Antibody edits around a lysine of a DUF732 domain-containing protein

One lysine on this DUF732 domain-containing protein draws in both chains of the starting antibody Fv, with aromatic rings against it and backbone hydrogen bonds around it. All structures and binding effects here are computed, and only experiments could confirm them.

Target: MKLIARTAAAAVLLSLPMTLAACGGGGSKPSKADAATGYAKIMQSKGISSSVANKVATCTLDKTYDKLSAKTLNAMKSGSSSSKGDAKDETTLKNATTTCATAAVKGS

Starting Fv: VH: EVQLVESGGGLVQPGGSLRLSCAASGYAIGLYTTHWVRQAPGKGLEWVGYNIAIIGNQNYNEKFKGRFTISSDKSKNTAYLQMNSLRAEDTAVYYCSRTDWYWPFDYWGQGTLVTVSS VL: DIQMTQSPSSLSASVGDRVTITCRASQAVSDWLAWYQQKPGKAPKLLIYSASTLQTGVPSRFSGSGSGTDFTLTISSLQPEDFATYYCQENYKAPFTFGQGTKVEIK

Computed backbone of the complex, before any changes:
């Protein structure tokens, strides 16, 4: 039996590492702007230009801020791939980031 | 079925140019990051760079700055590596590969050999 | 740039042995580390990503561990088809870098 590969459309950009955390000191939610700034830094660490990273990150947070956990938002704010988000947020974040990457190209 | 097929390798003189192609099937290259990785005979793997077609973003190993250009053509579902000012040390098998959300190289082509020699 | 150093450069082992390969990063890469297997004349094949996640279709005798700077690939019971060169690779930040490789030979 072979599992279906996770190759559905989404893999355009940097993922935030996720963990299956039961609870965990997500703390209070950062501002949308701080989370977007940090997420853009994570993308830039993978070689994405600052212009594209900022557009995609802003769009992503506009779509997801109210849906994402404090843990995930604080991992974004950190600006580092070493902070982990909550695994329950992975699908939401992956889908929004992909949608926003597509929109950024069309808008340019 | 996901497949990547490189082509365009061959023998070229120092200072010459060559364009490699990476034809993708089973997925749309615009939705993934396409990388080039090379391996000199008997040596390890070396990352060359990538193109993210959907956002028009390229990133290169600084070692190749100004000599190599990565691009894509979504209508042909094909990525390209343009190599200029080739040197003997550029002799290698050149692979294309893709990455997804976690950035592992999950599918690779078979490679195409570039030999730079007089 | 992050340097990835593998140990050992090569090893010989018998079928059934437990084989361990290590990889050290020059700076912390969290768990953004992958392992690849390459057989002669073939392209590399992804075994493990995110330090410890087994790629679909890879036998369960392969496992990965570690975080930060020190990582290990383990083959719990070596099989004849495991003769290959193994590479670690960080995808923490560009430029992405590979270890120099570990050649595993079957006695």
């Amino acid at each position: 039996m072979k599992l279906i590969a996770r190759t559905a459309a989404a893999a355009v950009l940097l993922s935030l590492p996720m963990t299956l955390a039961a609870c965990g000191g997500g703390g209070s939610k950062p501002s949308k702007a701080d989370a977007a700034t940090g997420y853009a830094k994570i993308m830039q660490s993978k070689g994405i230009s600052s212009s594209v990273a900022n557009k995609v990150a802003t769009c992503t947070l506009d779509k997801t801020y109210d849906k994402l956990s404090a843990k995930t938002l604080n991992a974004m704010k950190s600006g580092s791939s070493s902070s982990k988000g909550d695994a329950k947020d992975e699908t939401t974040l992956k889908n929004a980031t992909t949608t926003c990457a597509t929109a950024a190209v069309k808008g340019s | 079925e996901v497949q990547l097929v490189e082509s365009g390798g061959g023998l070229v003189q120092p200072g010459g140019s060559l364009r490699l192609s990476c034809a993708a099937s089973g997925y749309a290259i615009g939705l993934y990051t396409t990388h080039w990785v090379r391996q000199a005979p008997g040596k390890g793997l070396e990352w060359v760079g990538y193109n993210i077609a959907i956002i028009g973003n390229q990133n290169y190993n600084e070692k190749f700055k100004g000599r190599f250009t990565i691009s894509s053509d979504k209508s042909k579902n094909t990525a390209y590596l343009q190599m200029n000012s080739l040197r003997a040390e550029d002799t290698a098998v050149y692979y294309c590969s893709r990455t997804d959300w976690y950035w592992p190289f999950d599918y690779w082509g078979q490679g195409t050999l570039v030999t730079v020699s007089s | 740039d992050i340097q990835m150093t593998q140990s050992p450069s090569s090893l010989s082992a018998s079928v059934g042995d437990r084989v361990t390969i290590t990889c050290r990063a020059s700076q912390a890469v969290s768990d953004w580390l992958a392992w690849y297997q390459q057989k002669p004349g073939k392209a590399p094949k992804l075994l493990i990503y995110s330090a410890s996640t087994l790629q679909t279709g890879v036998p369960s005798r392969f496992s990965g561990s570690g975080s930060g700077t020190d990582f290990t690939l383990t083959i719990s019971s070596l099989q004849p088809e495991d003769f290959a060169t193994y590479y670690c690779q960080e995808n923490y930040k560009a430029p992405f870098t590979f270890g120099q490789g570990t050649k595993v030979e079957i006695k």

Numbering is sequential along each chain, and the lysine is target Lys46. Each variant is built on the running best and compared with it.

The first variant is heavy Ile52Glu/Tyr102Thr. Ile52, in CDR-H2, packs against target Ile48, while Tyr102, in CDR-H3, hydrogen-bonds to target Glu90. It is a far poorer predicted binder, with no reliable placement on the target. A charge beside a hydrocarbon and threonine's short reach are both plausible causes.

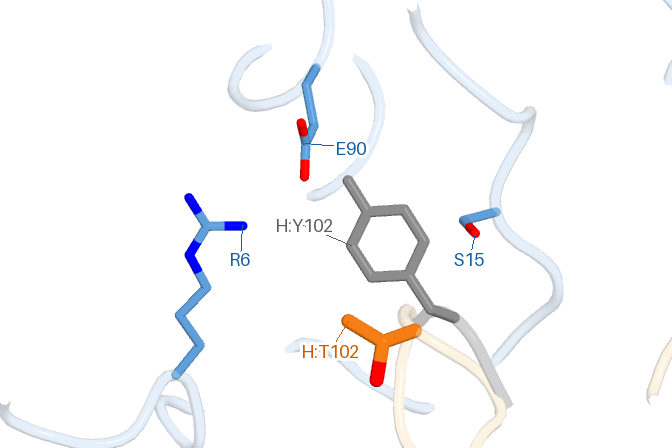
Heavy Tyr102Thr, overlaid on the earlier pose near target Arg6, Ser15 and Glu90, with the old side chain gray, the new orange and the target blue. In every panel, a dashed line is a polar contact in that particular model; the discussion ignores those that don't recur across predictions.

Heavy Thr99Ile/Tyr102Met changes a CDR-H3 threonine with no lasting target contact, along with the same tyrosine. The result is a much poorer predicted binder whose pose is uncertain. Methionine cannot replace the hydroxyl bond to target Glu90, though Ile99 may share the blame.

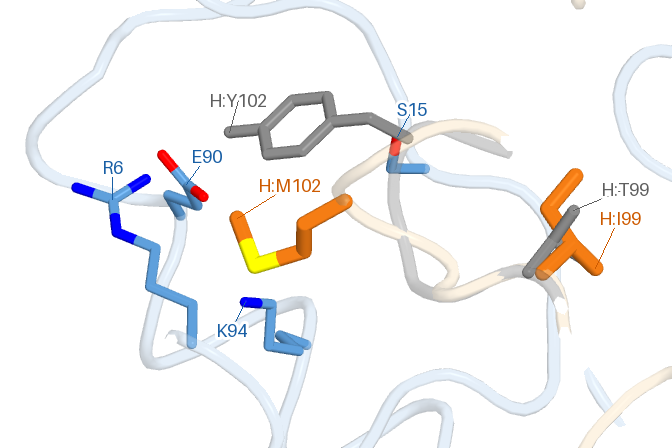
Heavy Thr99Ile/Tyr102Met, overlaid on the earlier pose near target Glu90 and Lys94.

Next comes heavy Tyr50Ala/light Tyr92Phe. Heavy Tyr50, in CDR-H2, bonds to the backbone of target Lys46 and Gly47. Light Tyr92, in CDR-L3, bonds to target Ser80, touches Ser81 and holds Lys46 through its backbone. This is a far poorer predicted binder, without a dependable pose. Both hydroxyls and one ring go at once, so the costs cannot be separated.

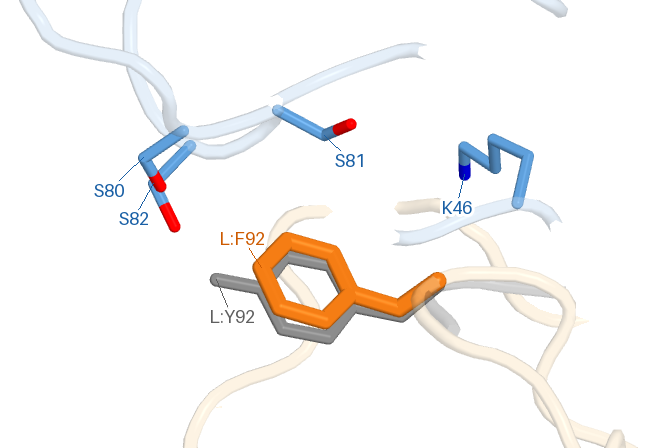
Light Tyr92Phe beside target Lys46 and Ser80 to Ser82.

Heavy Asp100Val replaces a CDR-H3 residue that only grazes target Arg6. It makes a much poorer predicted binder, with no clear binding position. So faint a contact does not explain that; the aspartate may help shape the loop.

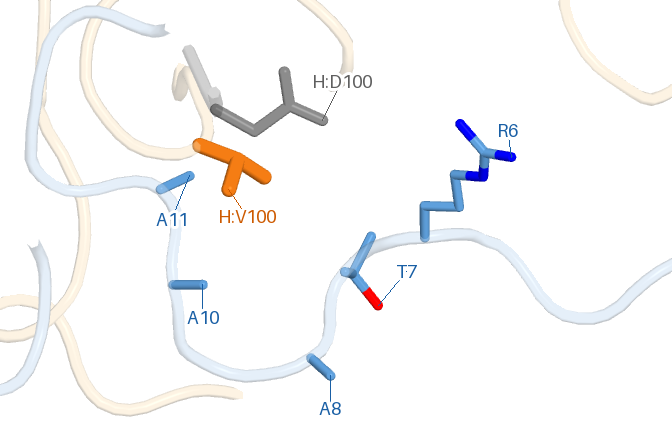
Heavy Asp100Val, overlaid on the earlier pose near target Arg6 and Ala11.

Heavy Tyr32Leu/Asp100Tyr changes that aspartate together with a CDR-H1 tyrosine resting on target Ala11. Again the variant is a far poorer predicted binder and cannot be placed reliably. Losing Asp100 could suffice, given the valine result, but Leu32 is untested alone.

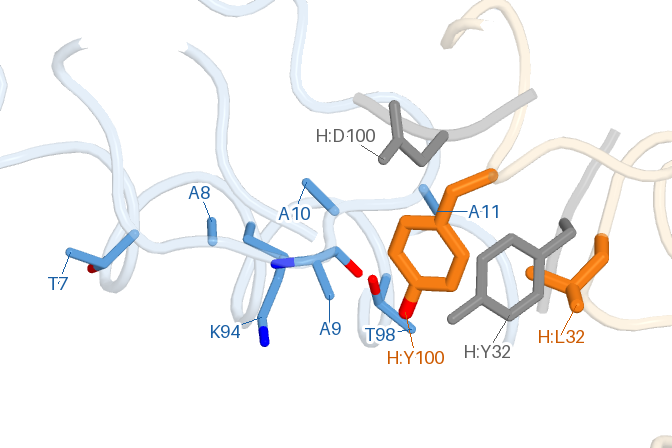
Heavy Tyr32Leu/Asp100Tyr near target Ala11 and Lys94.

Light Trp32Ala alters a CDR-L1 residue that lies against target Ser15, Pro17, Lys46 and Ser81 and bonds to the Ser81 backbone. A poorer predicted binder results. Alanine makes no persistent contact, the pose shifts, and heavy Tyr50, heavy Asn59 and light Ala94 lose contacts at target Lys46 and Gly47. The broad indole probably steadies that whole region.

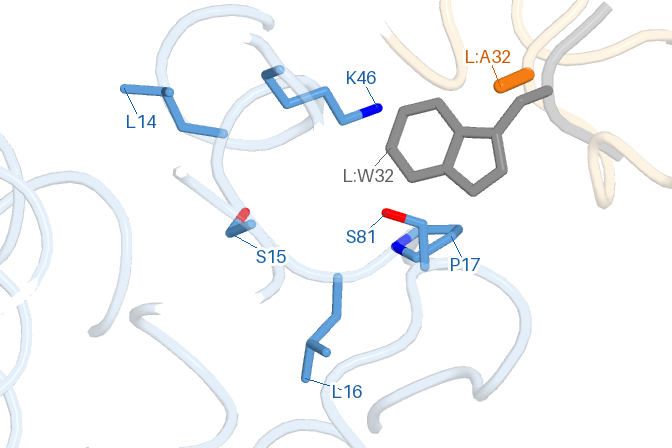
Light Trp32Ala among target Ser15, Pro17, Lys46 and Ser81.

In heavy Ile55Ser, the original CDR-H2 side chain nestles among target Ile48, Val52, Ala101 and Val105. The variant is a far poorer predicted binder, with its pose unresolved. Small, polar serine presumably cannot fill this hydrophobic patch.

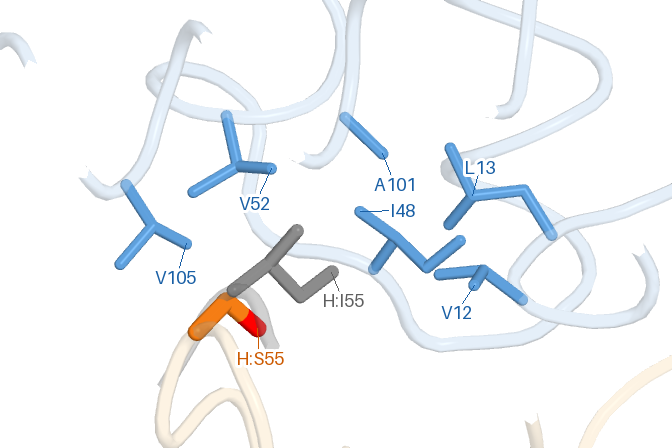
Heavy Ile55Ser, overlaid on the earlier pose near target Ile48, Val52, Ala101 and Val105.

Heavy Trp101Glu replaces a CDR-H3 ring that contacts target Leu14, Ser15, Lys94 and Thr97. This one is a better predicted binder and becomes the running best. Glu101 forms a salt bridge with target Lys94 and touches Ala11 and Leu14. The pose shifts, bringing heavy Tyr50, Ile52 and Ile55 against target Lys46, Val12 and Leu13 respectively, while light Tyr92 loses its packing on Ser81. The charge pair and new seating apparently outweigh repulsion from nearby target Glu90.

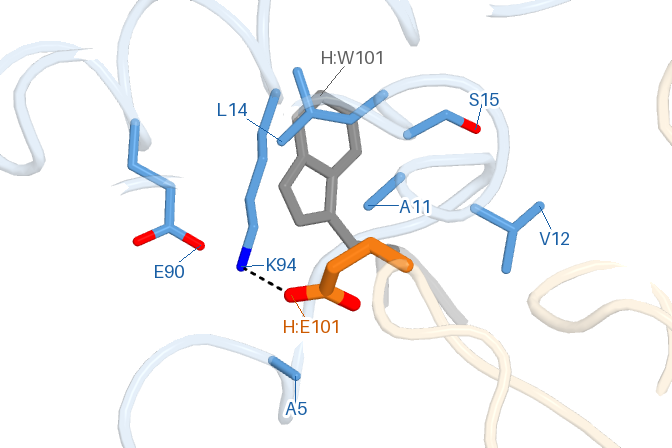
Heavy Trp101Glu with target Ala11, Leu14, Glu90 and Lys94.

Heavy Leu31Asn/light Tyr92Phe follows. Heavy Leu31, in CDR-H1, touches target Ala9, and light Tyr92 now bonds to target Ser80 and Ser82 as well as Lys46. The pair gives a better predicted binder, and both edits are kept. Asn31 still touches Ala9, while Phe92 retains the backbone bond to Lys46 and packs against Ser81. Neither edit can be credited alone, but the hydroxyl looks dispensable here, which casts suspicion on heavy Tyr50Ala in the earlier pairing.

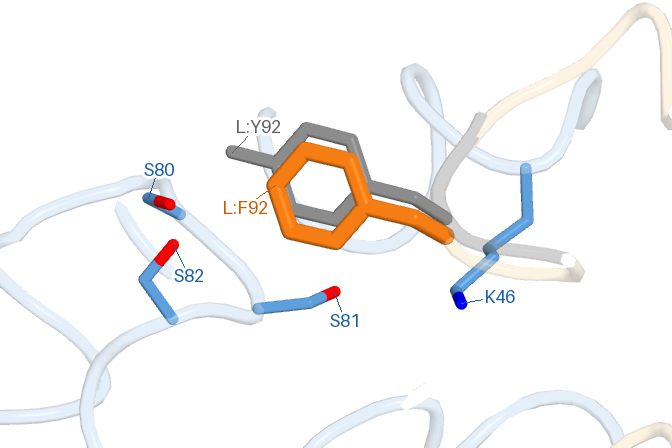
Light Tyr92Phe next to target Lys46, Ser80, Ser81 and Ser82.

Heavy Tyr50Arg/Trp103Arg exchanges two rings flanking target Lys46. Tyr50 also bonds to the target backbone from Lys46 to Ile48, and Trp103, in CDR-H3, contacts target Val12 and Ser15. The outcome is a much poorer predicted binder with no trustworthy pose. Lost packing and positive charges crowding a lysine are likely reasons.

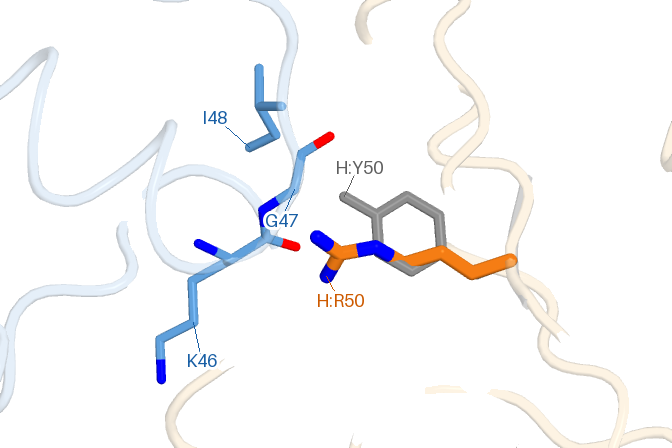
Heavy Tyr50Arg, overlaid on the earlier pose near target Lys46, Gly47 and Ile48.

Heavy Asn57Leu changes a CDR-H2 amide that bonds to the backbone of target Gly47 and Ser49 and touches Ile48. It is a poorer predicted binder. Leucine keeps only the Ile48 packing; heavy Tyr50 also loses its bond to target Ile48, and heavy Glu101 a salt bridge to target Arg6. This exposed backbone seems to need a polar partner.

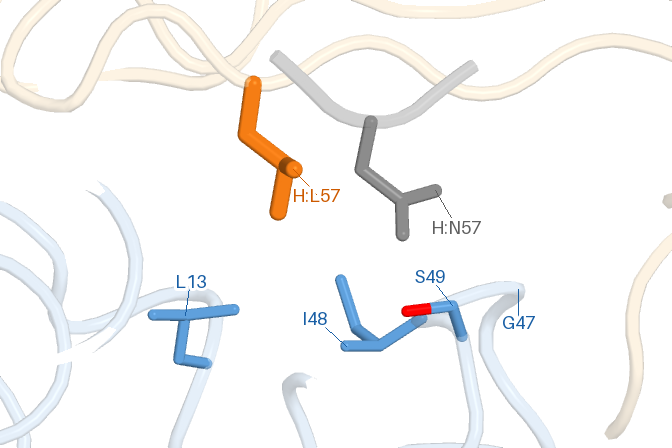
Heavy Asn57Leu beside target Gly47, Ile48 and Ser49.

Light Phe92Ser/Ala94Gln alters CDR-L3, where Phe92 meets target Lys46 and Ser81 and Ala94 pairs backbone to backbone with target Ser45. Here we get a far poorer predicted binder and no convincing pose. Serine gives up the ring's packing and glutamine may crowd the backbone pairing; either could be responsible.

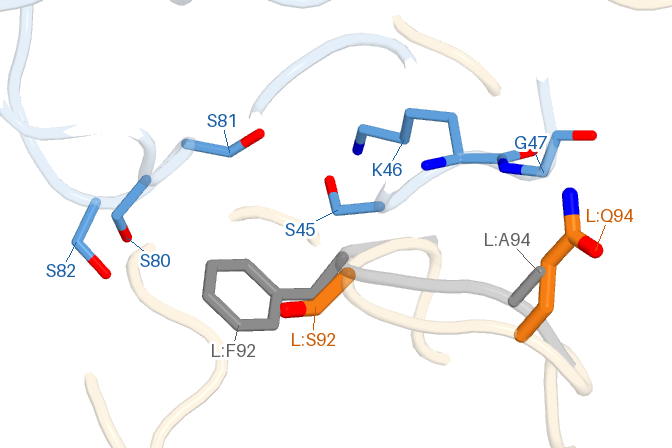
Light Phe92Ser/Ala94Gln, overlaid on the earlier pose near target Ser45, Lys46 and Ser81.

Light Ala94Ser revisits the partner of target Ser45 on its own. It is about as good a predicted binder, so alanine stays. Serine keeps the backbone bond and touches target Lys46, while heavy Glu101 gains contact with target Leu14. A small side chain seems to suffice.

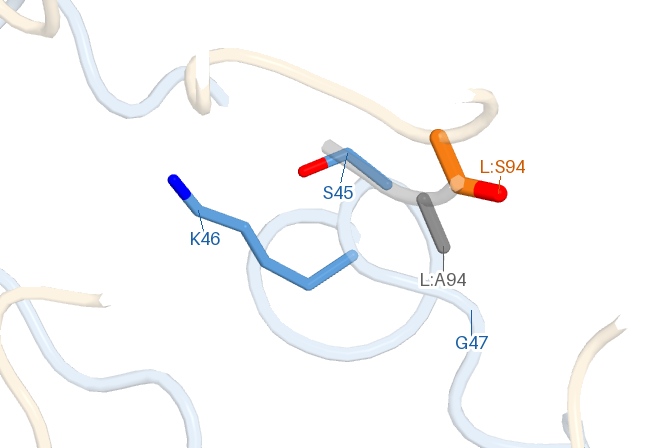
Light Ala94Ser beside target Ser45, Lys46 and Gly47.

Heavy Ile52Phe/Ile54His edits CDR-H2 residues resting on target Val12 and Ala9 respectively. The variant is a better predicted binder, and both edits carry forward. Phe52 covers target Val12 and Leu13, His54 hydrogen-bonds to target Thr102, and heavy Ile55 regains target Ile48, although the salt bridge from heavy Glu101 to target Arg6 goes. Wider hydrophobic coverage, the new bond or both may account for the gain.

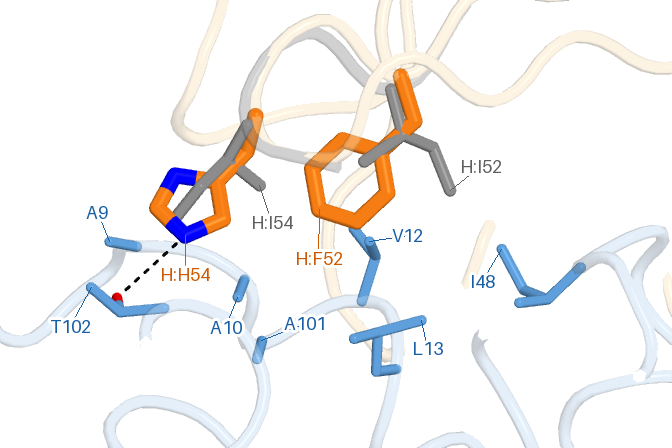
Heavy Ile52Phe/Ile54His with target Ala9, Val12, Leu13 and Thr102.

Heavy Gly56Asn adds a side chain at a CDR-H2 position with no regular target contact. That yields a far poorer predicted binder, lacking a reliable pose. Contacts offer no explanation, but glycine may permit a turn that positions heavy Ile55 and Asn57.

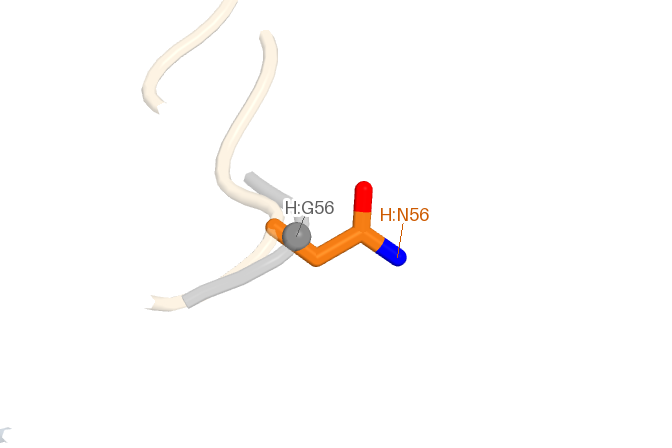
Heavy Gly56Asn, overlaid on the earlier pose, with no target residue near enough to draw.

The overall best carries heavy Leu31Asn/Ile52Phe/Ile54His/Trp101Glu and light Tyr92Phe. It is a far better predicted binder than the start, although confidence in its modelled interface is only moderate.

Final Fv: VH: EVQLVESGGGLVQPGGSLRLSCAASGYAIGNYTTHWVRQAPGKGLEWVGYNFAHIGNQNYNEKFKGRFTISSDKSKNTAYLQMNSLRAEDTAVYYCSRTDEYWPFDYWGQGTLVTVSS VL: DIQMTQSPSSLSASVGDRVTITCRASQAVSDWLAWYQQKPGKAPKLLIYSASTLQTGVPSRFSGSGSGTDFTLTISSLQPEDFATYYCQENFKAPFTFGQGTKVEIK

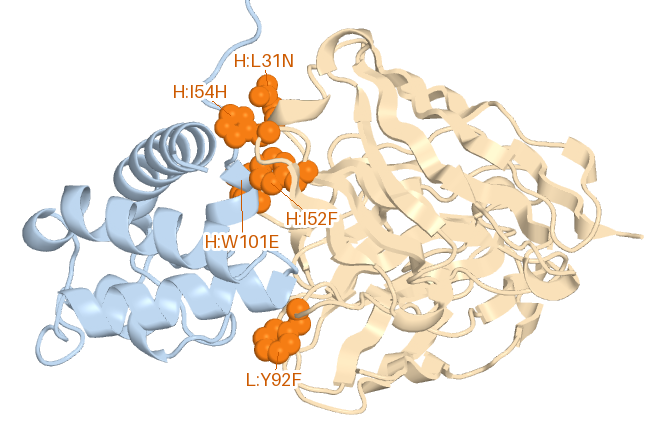
The final complex, with the target pale blue, the binder pale orange and the changed side chains as orange spheres.

For this target, the predictions favor aromatics around its Lys46, at heavy 50 and 103 and light 32 and 92, with a small residue at light 94. The target's Gly47 to Ser49 backbone suits the polar heavy Asn57. Its hydrophobic residues suit heavy Ile55 and probably Phe52, with heavy His54 reaching target Thr102, though those last two were tested only together. Target Lys94 favors an acid at heavy 101, and target Glu90 appears to suit heavy Tyr102.

The predictions argue against shrinking light Trp32 or heavy Ile55, making heavy 57 hydrophobic, or putting positive charges beside target Lys46. They also favor leaving heavy Asp100 and Gly56 alone, since a residue with little target contact may still hold a loop in shape.